# Tuning a minibinder along the edge of a leucine-rich repeat

The target, a bacterial leucine-rich repeat domain-containing protein: MSCAKFCNAQLPELEHLELWLGIEDYGSDTTVDDLQPILTDRLFPKLRYLGLRDSEIADRIAIALADAPVLEQIKVLDLSLGTLRDVGAEALLNNPAIAQLEKLDIHHHYVSDELVTRLEELGIELDASDRQEEEEYGDESYFYVAVSE

The starting design, a 71-residue minibinder: MSKRRLRKIKMILKVNGEEIASLDKPIYEDGSALRMRVDNETGELYLNEKEAVYIDKDGNTLTMEHEFIDN

The two are predicted to dock like this:
């Protein structure tokens, strides 16, 4: 399946990849699935830094990372400037590779103080600054990315 | 006032010319479409209005491009 097109590493020297994802397209449930080759196919065997930033799907990305081989390889994970909440933070805490990171950057987030404390207890460098407060209109809560260009 | 029009793009990531990932996302018509950064020490990054191309020392490429899809 993926081996037919991606059996070999194709960018053997790339060490740093940063993508700015922005606001989510309505009705597109395949957005995280479309990122799967980055997370699972080992296309970047020397990748140290992976940033998937400014994302309205930060929780879904974090959940996908909970089982992803890339988390075992990289040293810096950057999910900053997005809408990361407790469900995503819990998913990261469930993968033991999270404790092997040199740094986790989630600045500008909606993660509770309780879960930030649990992330701090991993003993890795953590940027959890700029915690946001959700906005409520009626019965609904709203979460915003830092840059919505 | 507040007449920013929301459009839709497909952002496409390619390795050696072959699409490996894509993402449909809204973008305001006056916003920047391309948002990829890579390491400068292992290769060269080339940018224009439609794509960003990283080329490593062996000639392998990582390309981020986009096309509007809301016609």
């Amino acid at each position: 399946m993926s081996c037919a097109k991606f059996c070999n590493a194709q960018l053997p020297e790339l060490e740093h990849l940063e993508l700015w994802l922005g606001i989510e397209d309505y009705g597109s449930d395949t957005t995280v699935d479309d990122l799967q080759p980055i997370l699972t196919d080992r296309l970047f065997p020397k990748l140290r830094y992976l940033g998937l930033r400014d994302s309205e799907i930060a929780d879904r990305i974090a959940i996908a990372l909970a089982d992803a081989p890339v988390l075992e390889q990289i040293k810096v994970l950057d999910l900053s400037l997005g809408t990361l909440r407790d469900v995503g933070a819990e998913a990261l805490l469930n993968n033991p590779a999270i404790a092997q990171l040199e740094k986790l950057d989630i600045h500008h987030h909606y993660v509770s103080d309780e879960l930030v404390t649990r992330l701090e207890e991993l003993g890795i460098e953590l940027d959890a600054s700029d915690r946001q407060e959700e906005e409520e209109y009626g019965d609904e809560s709203y979460f915003y990315v830092a840059v919505s260009e | 006032m507040s007449k920013r029009r929301l459009r839709k793009i497909k952002m496409i990531l390619k390795v050696n010319g072959e699409e490996i990932a894509s993402l449909d996302k809204p973008i305001y018509e006056d916003g920047s479409a391309l948002r990829m950064r890579v390491d400068n020490e292992t290769g060269e990054l080339y940018l224009n209005e439609k794509e960003a191309v990283y080329i490593d020392k062996d000639g392998n490429t990582l390309t981020m491009e986009h096309e509007f899809i809301d016609n």

The binder's strand 3 pairs with the target strand running from H16 to W20, making backbone hydrogen bonds to target E18 and W20. Around this seam lie the target's nonpolar L11, L14, L19 and L43 and its acidic E24 and D25. Below, residues are the binder's unless assigned to the target.

Every structure and outcome here is a computer prediction, not a measurement.

## The paired strands and the target's L21–D25 loop

In terms of predicted binding, K8Y/K25Y/Y54R is a big step backward from the starting design. Tyrosine cannot keep K8's salt bridge to target D25. K25's hydrogen bond to the target L21 backbone and Y54's packing on target L11 and L14 are also at risk. The variant cannot be placed reliably, so these explanations are inferences.

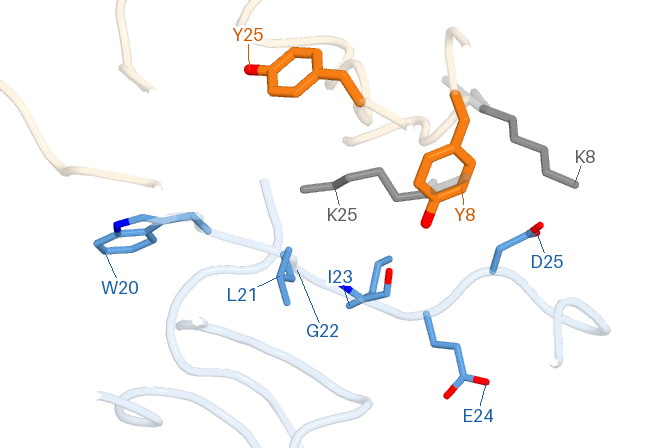
K25Y and K8Y overlaid on the earlier pose near target L21 and D25, with old side chains gray, new ones orange and target residues blue. In every panel, a dashed line is a polar contact in that particular model; the text follows the consensus of the predictions, so the two can differ.

With K25G/T42D/H66Y, binding would probably be badly compromised. No dependable pose emerges. Glycine removes the side chain that meets target L21, and aspartate puts negative charge where T42 touches target E13 and E15. H66 has no steady contact to lose.

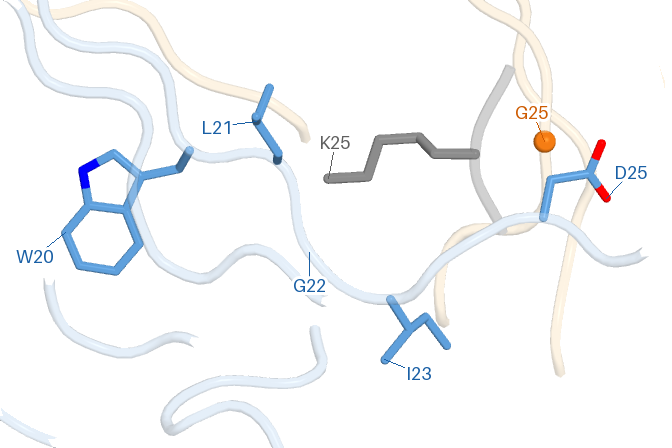
K25G overlaid on the earlier pose near target L21.

Under L23S/R35M, the interaction is predicted to be strongly disfavoured, and the binder's position becomes uncertain. L23 only grazes the target, but R35 lies against target W20 and forms a salt bridge with target E149, which neutral methionine cannot do.

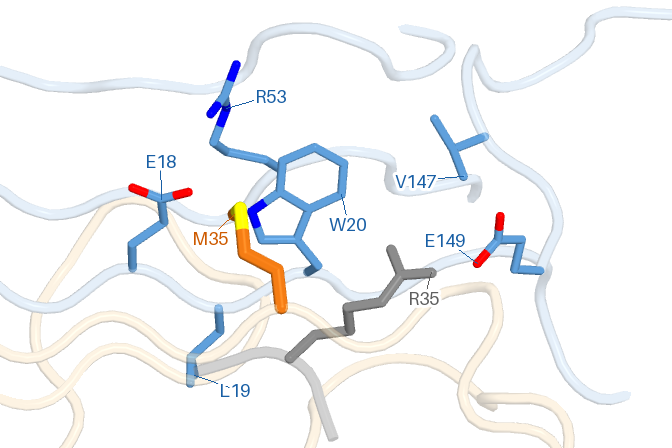
R35M overlaid on the earlier pose near target W20 and E149.

I27E/M36L is modelled as a much weaker binder, again without a settled pose. Glutamate may be repelled by target E149, which I27 brushes, while branched leucine may fit target L17 and L19 differently from flexible methionine.

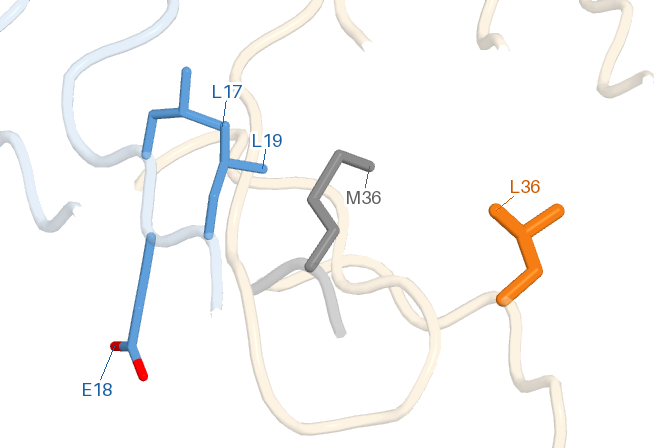
M36L overlaid on the earlier pose near target L17 and L19.

The binder bearing L23R/R37N is expected to engage far less tightly, and its placement is unclear. Short, neutral asparagine gives up R37's salt bridge to target E18, while arginine adds charge where leucine skims target L21.

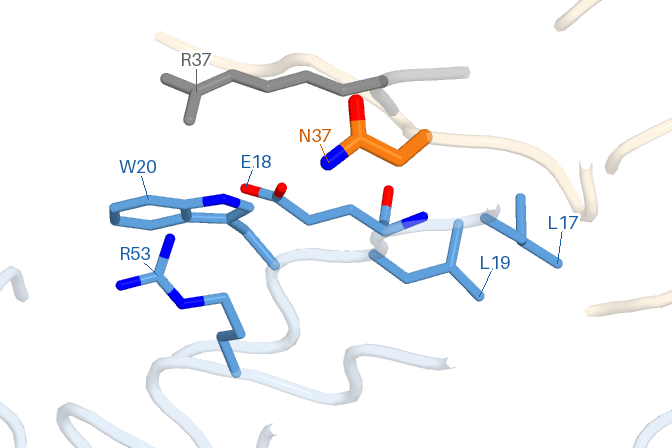
R37N overlaid on the earlier pose near target E18 and R53.

## Contacts with target D25 and H16

Following K8R/D39S, the modelled complex is more stable. R8 keeps the salt bridge to target D25, while S39 touches target H16 more lightly than aspartate does. Elsewhere, K25 gains a hydrogen bond to the target I23 backbone, though R35 loses its salt bridge. Shedding negative charge near an acidic surface may help, but neither substitution is tested alone. This becomes the working design.

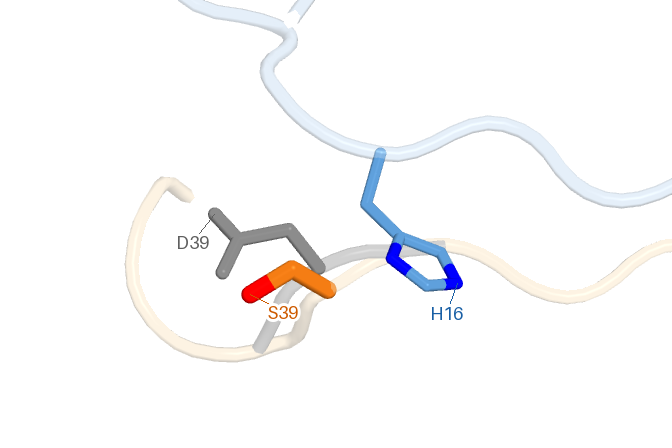
D39S beside target H16.

For predicted binding, R8K/P26K is a step down from the working design. K8 still touches target D25, but without the salt bridge. K26 gains a backbone hydrogen bond to target I23 yet loses proline's packing on target I23 and E24, apparently a poor trade.

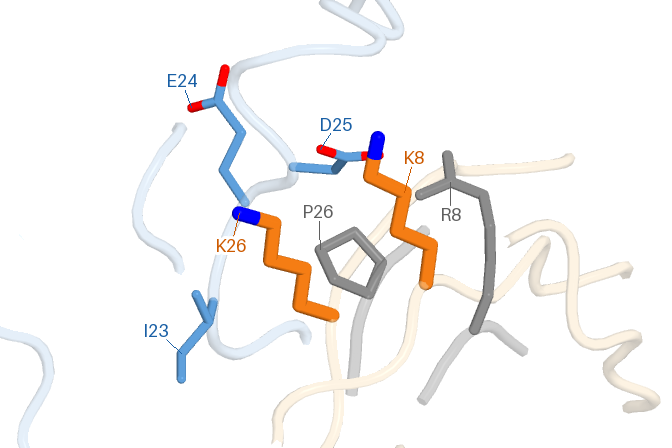
P26K and R8K beside target I23, E24 and D25.

## Nonpolar contacts and the target's Q10–P12 loop

Making L34W/N60D would probably impair binding severely. With no trustworthy pose, we can only suspect that tryptophan crowds the spot where L34 meets target L21, or that charge is unwelcome where N60 rests on target P12.

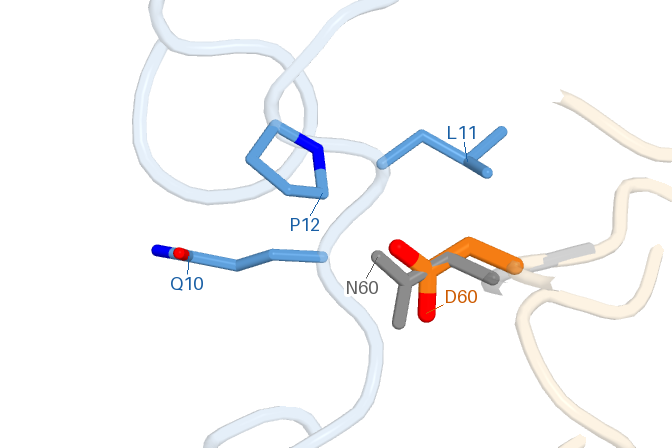
N60D beside target Q10, L11 and P12.

Under M11R/N60D, the predicted interaction is heavily disfavoured and the pose unresolved. N60D recurs, which makes it a suspect. However, M11 has no steady target contact, and arginine there could disturb the binder's own fold.

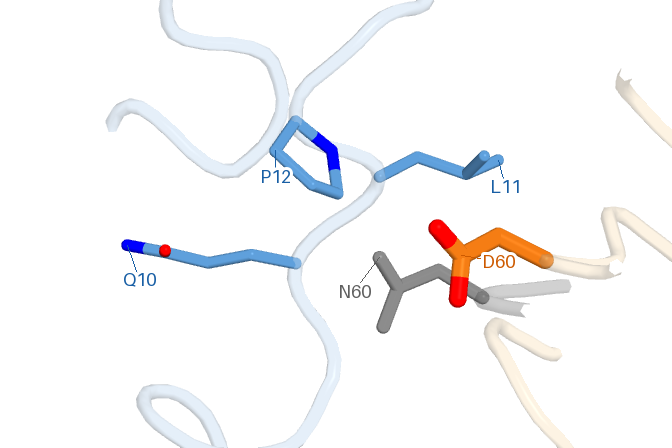
N60D near target Q10 through P12.

V15K/I27F/M36R is computed to be a far weaker binder, with no convincing placement. V15 sits against target Q10 and F44, and M36 against target L17 and L19. Burying charges in these largely greasy spots is probably costly. Position 27 only brushes target I23 beforehand.

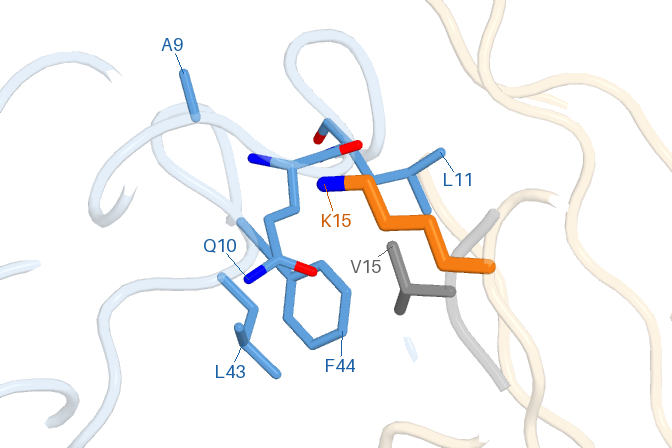
V15K overlaid on the earlier pose near target Q10, L11 and F44.

The L13N/P26A/R35N binder is predicted to hold on much less tightly, and its orientation is uncertain. L13, which skims target L19 and I38, turns polar. The smaller replacements likely sacrifice P26's packing along target I23–D25 and R35's on target W20.

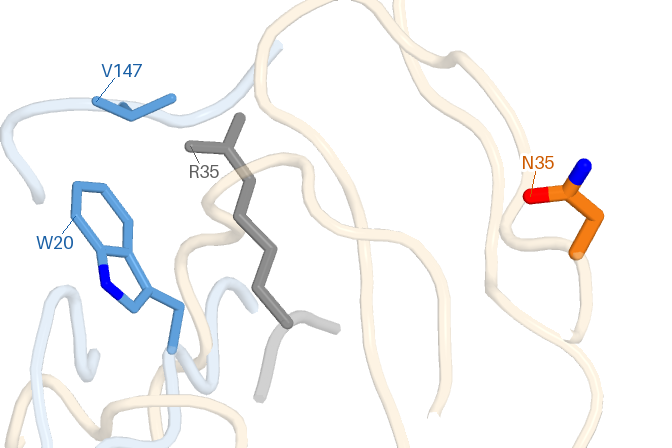
R35N overlaid on the earlier pose near target W20.

## Strand 3 and the loop that follows

After V38A/S39N, the computed complex is more stable. Alanine eases away from target L14, and N39 now packs there. Where serine only grazes target H16, N39 hydrogen-bonds to the backbone of target E15 and H16, including a backbone-to-backbone bond with H16. This seems to extend the strand pairing, perhaps with alanine making room. Both substitutions join the working design.

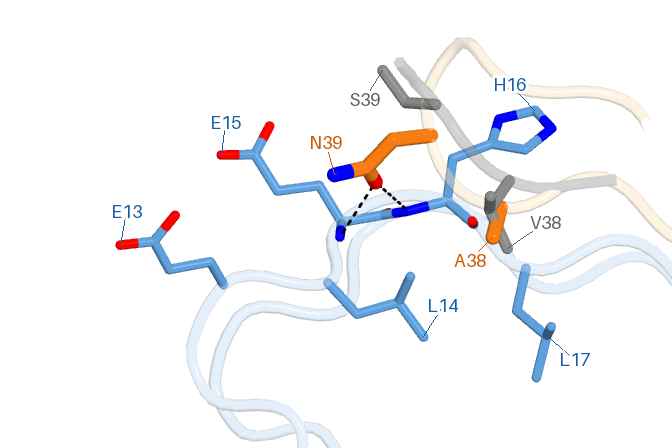
S39N and V38A beside target L14, E15 and H16.

In predicted binding, R37K/T42S is a major setback. K37 keeps the backbone bond to target E18 but loses arginine's packing on it, and R8's salt bridge disappears. Neither residue at position 42 contacts the target steadily, so the size of the drop is hard to explain.

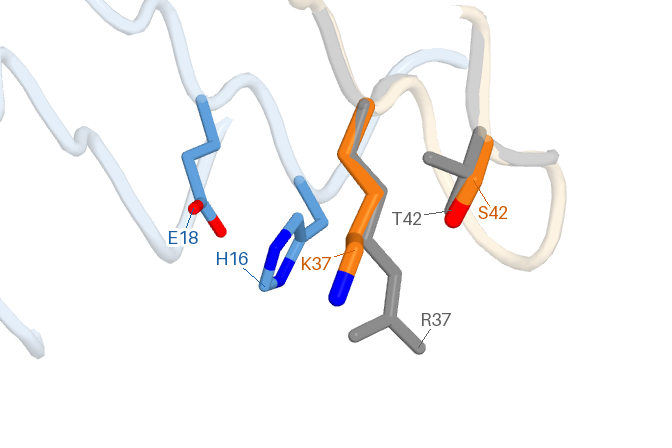
R37K and T42S, with target H16 and E18.

With R37K/M64F, binding would probably suffer. This time K37 keeps its contacts with target E18 but leaves target H16, and S22 loses a backbone bond to target D34. Position 64 has no steady contact before or after, so any effect there is presumably indirect.

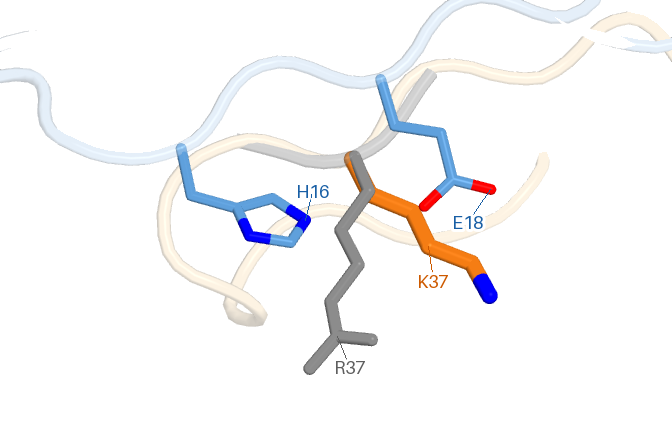
R37K beside target H16 and E18.

Under L13A/M36F, the modelled interaction is disfavoured. F36 packs on target L17 and L19, improving on methionine's light touch, but A13 loses leucine's contact with target L19. V15 also leaves target F44, and A21 leaves target L35 and I38. The scattered losses appear to outweigh the ring's gain.

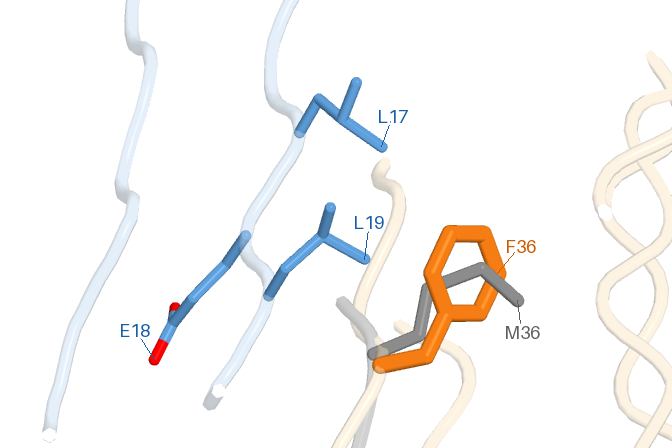
M36F beside target L17 and L19.

## Strands 1 and 2 against the target's helix and loops

R4A/A21E is predicted to be a much weaker binder. A4 loses a faint contact with target S148. Where A21 nestles against target L35 and I38, glutamate meets target L35 and P37, and S22's backbone bond to target D34 is lost. A long, acidic side chain probably suits this nonpolar patch poorly.

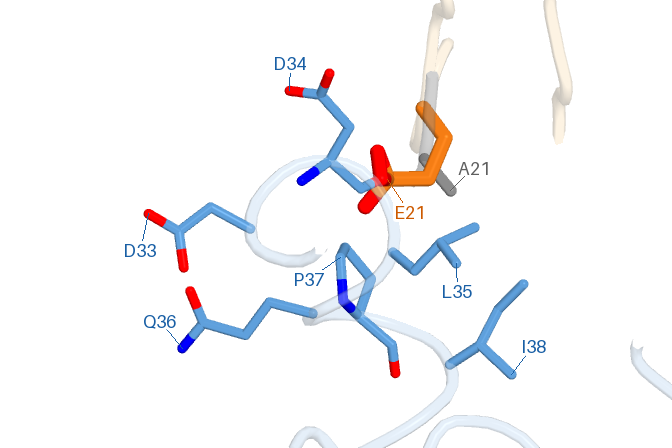
A21E beside target L35, P37 and I38.

The binder bearing V15I/R37K/G43F is expected to engage more tightly than the working design. I15 keeps valine's contacts with target A9, Q10, L11 and F44, and its extra carbon plausibly explains a new one with target L43. K37 preserves arginine's contacts, position 43 still has no steady contact, and R4 gains a salt bridge to target E149. R37K evidently can be accommodated, though no substitution earns sole credit. All three are carried forward.

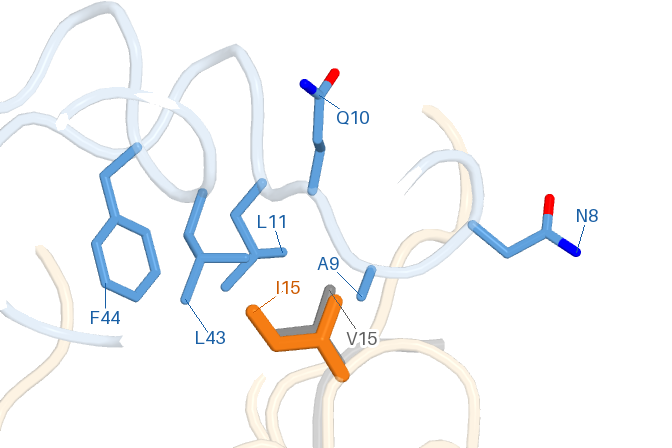
V15I beside target Q10, L11, L43 and F44.

Following L13T/S22H/S32K, the predicted complex is far less stable. H22 keeps the backbone bond to target D34 and adds packing, while K32, like serine, only brushes target E149. But T13 loses target L19, and R4's salt bridge goes. As with alanine and asparagine, a smaller residue at position 13 accompanies a loss.

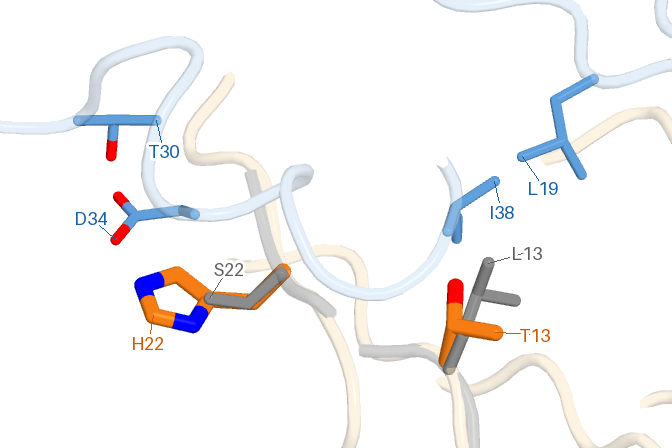
S22H and L13T, with target D34 and L19.

## What this target wants

The best design overall carries K8R/V15I/R37K/V38A/D39N/G43F relative to the start. It is predicted to bind far better, with a confidently modelled interface.

Its sequence: MSKRRLRRIKMILKINGEEIASLDKPIYEDGSALRMKANNETFELYLNEKEAVYIDKDGNTLTMEHEFIDN

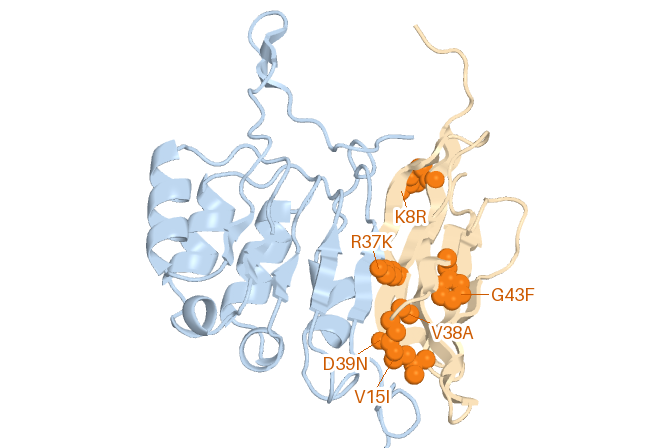
The final complex, with the target pale blue, the binder pale orange and side chains that differ from the start as orange spheres.

The predictions favor a binder that continues the target's sheet, with positions 35, 37 and 39 bonding to the backbone of target W20, E18 and H16. Arginine suits position 35, lysine or arginine can serve at 37, and asparagine at 39 works alongside a small residue at 38.

Around that seam, they favor nonpolar side chains of the right size: leucine at 13 against target L19, isoleucine at 15 against target L11, L43 and F44, alanine at 21 against the target's helix, and proline at 26 along target I23–D25. Arginines at 4 and 8 meet target E149 and D25, while K25 bonds to the target L21 backbone.

Since every design combines substitutions, the warnings are tentative. Avoid charges at 15, 21 and 36, smaller residues at 13, aspartate at 60, and changes that strip the positive charge from 8, 25, 35 or 37.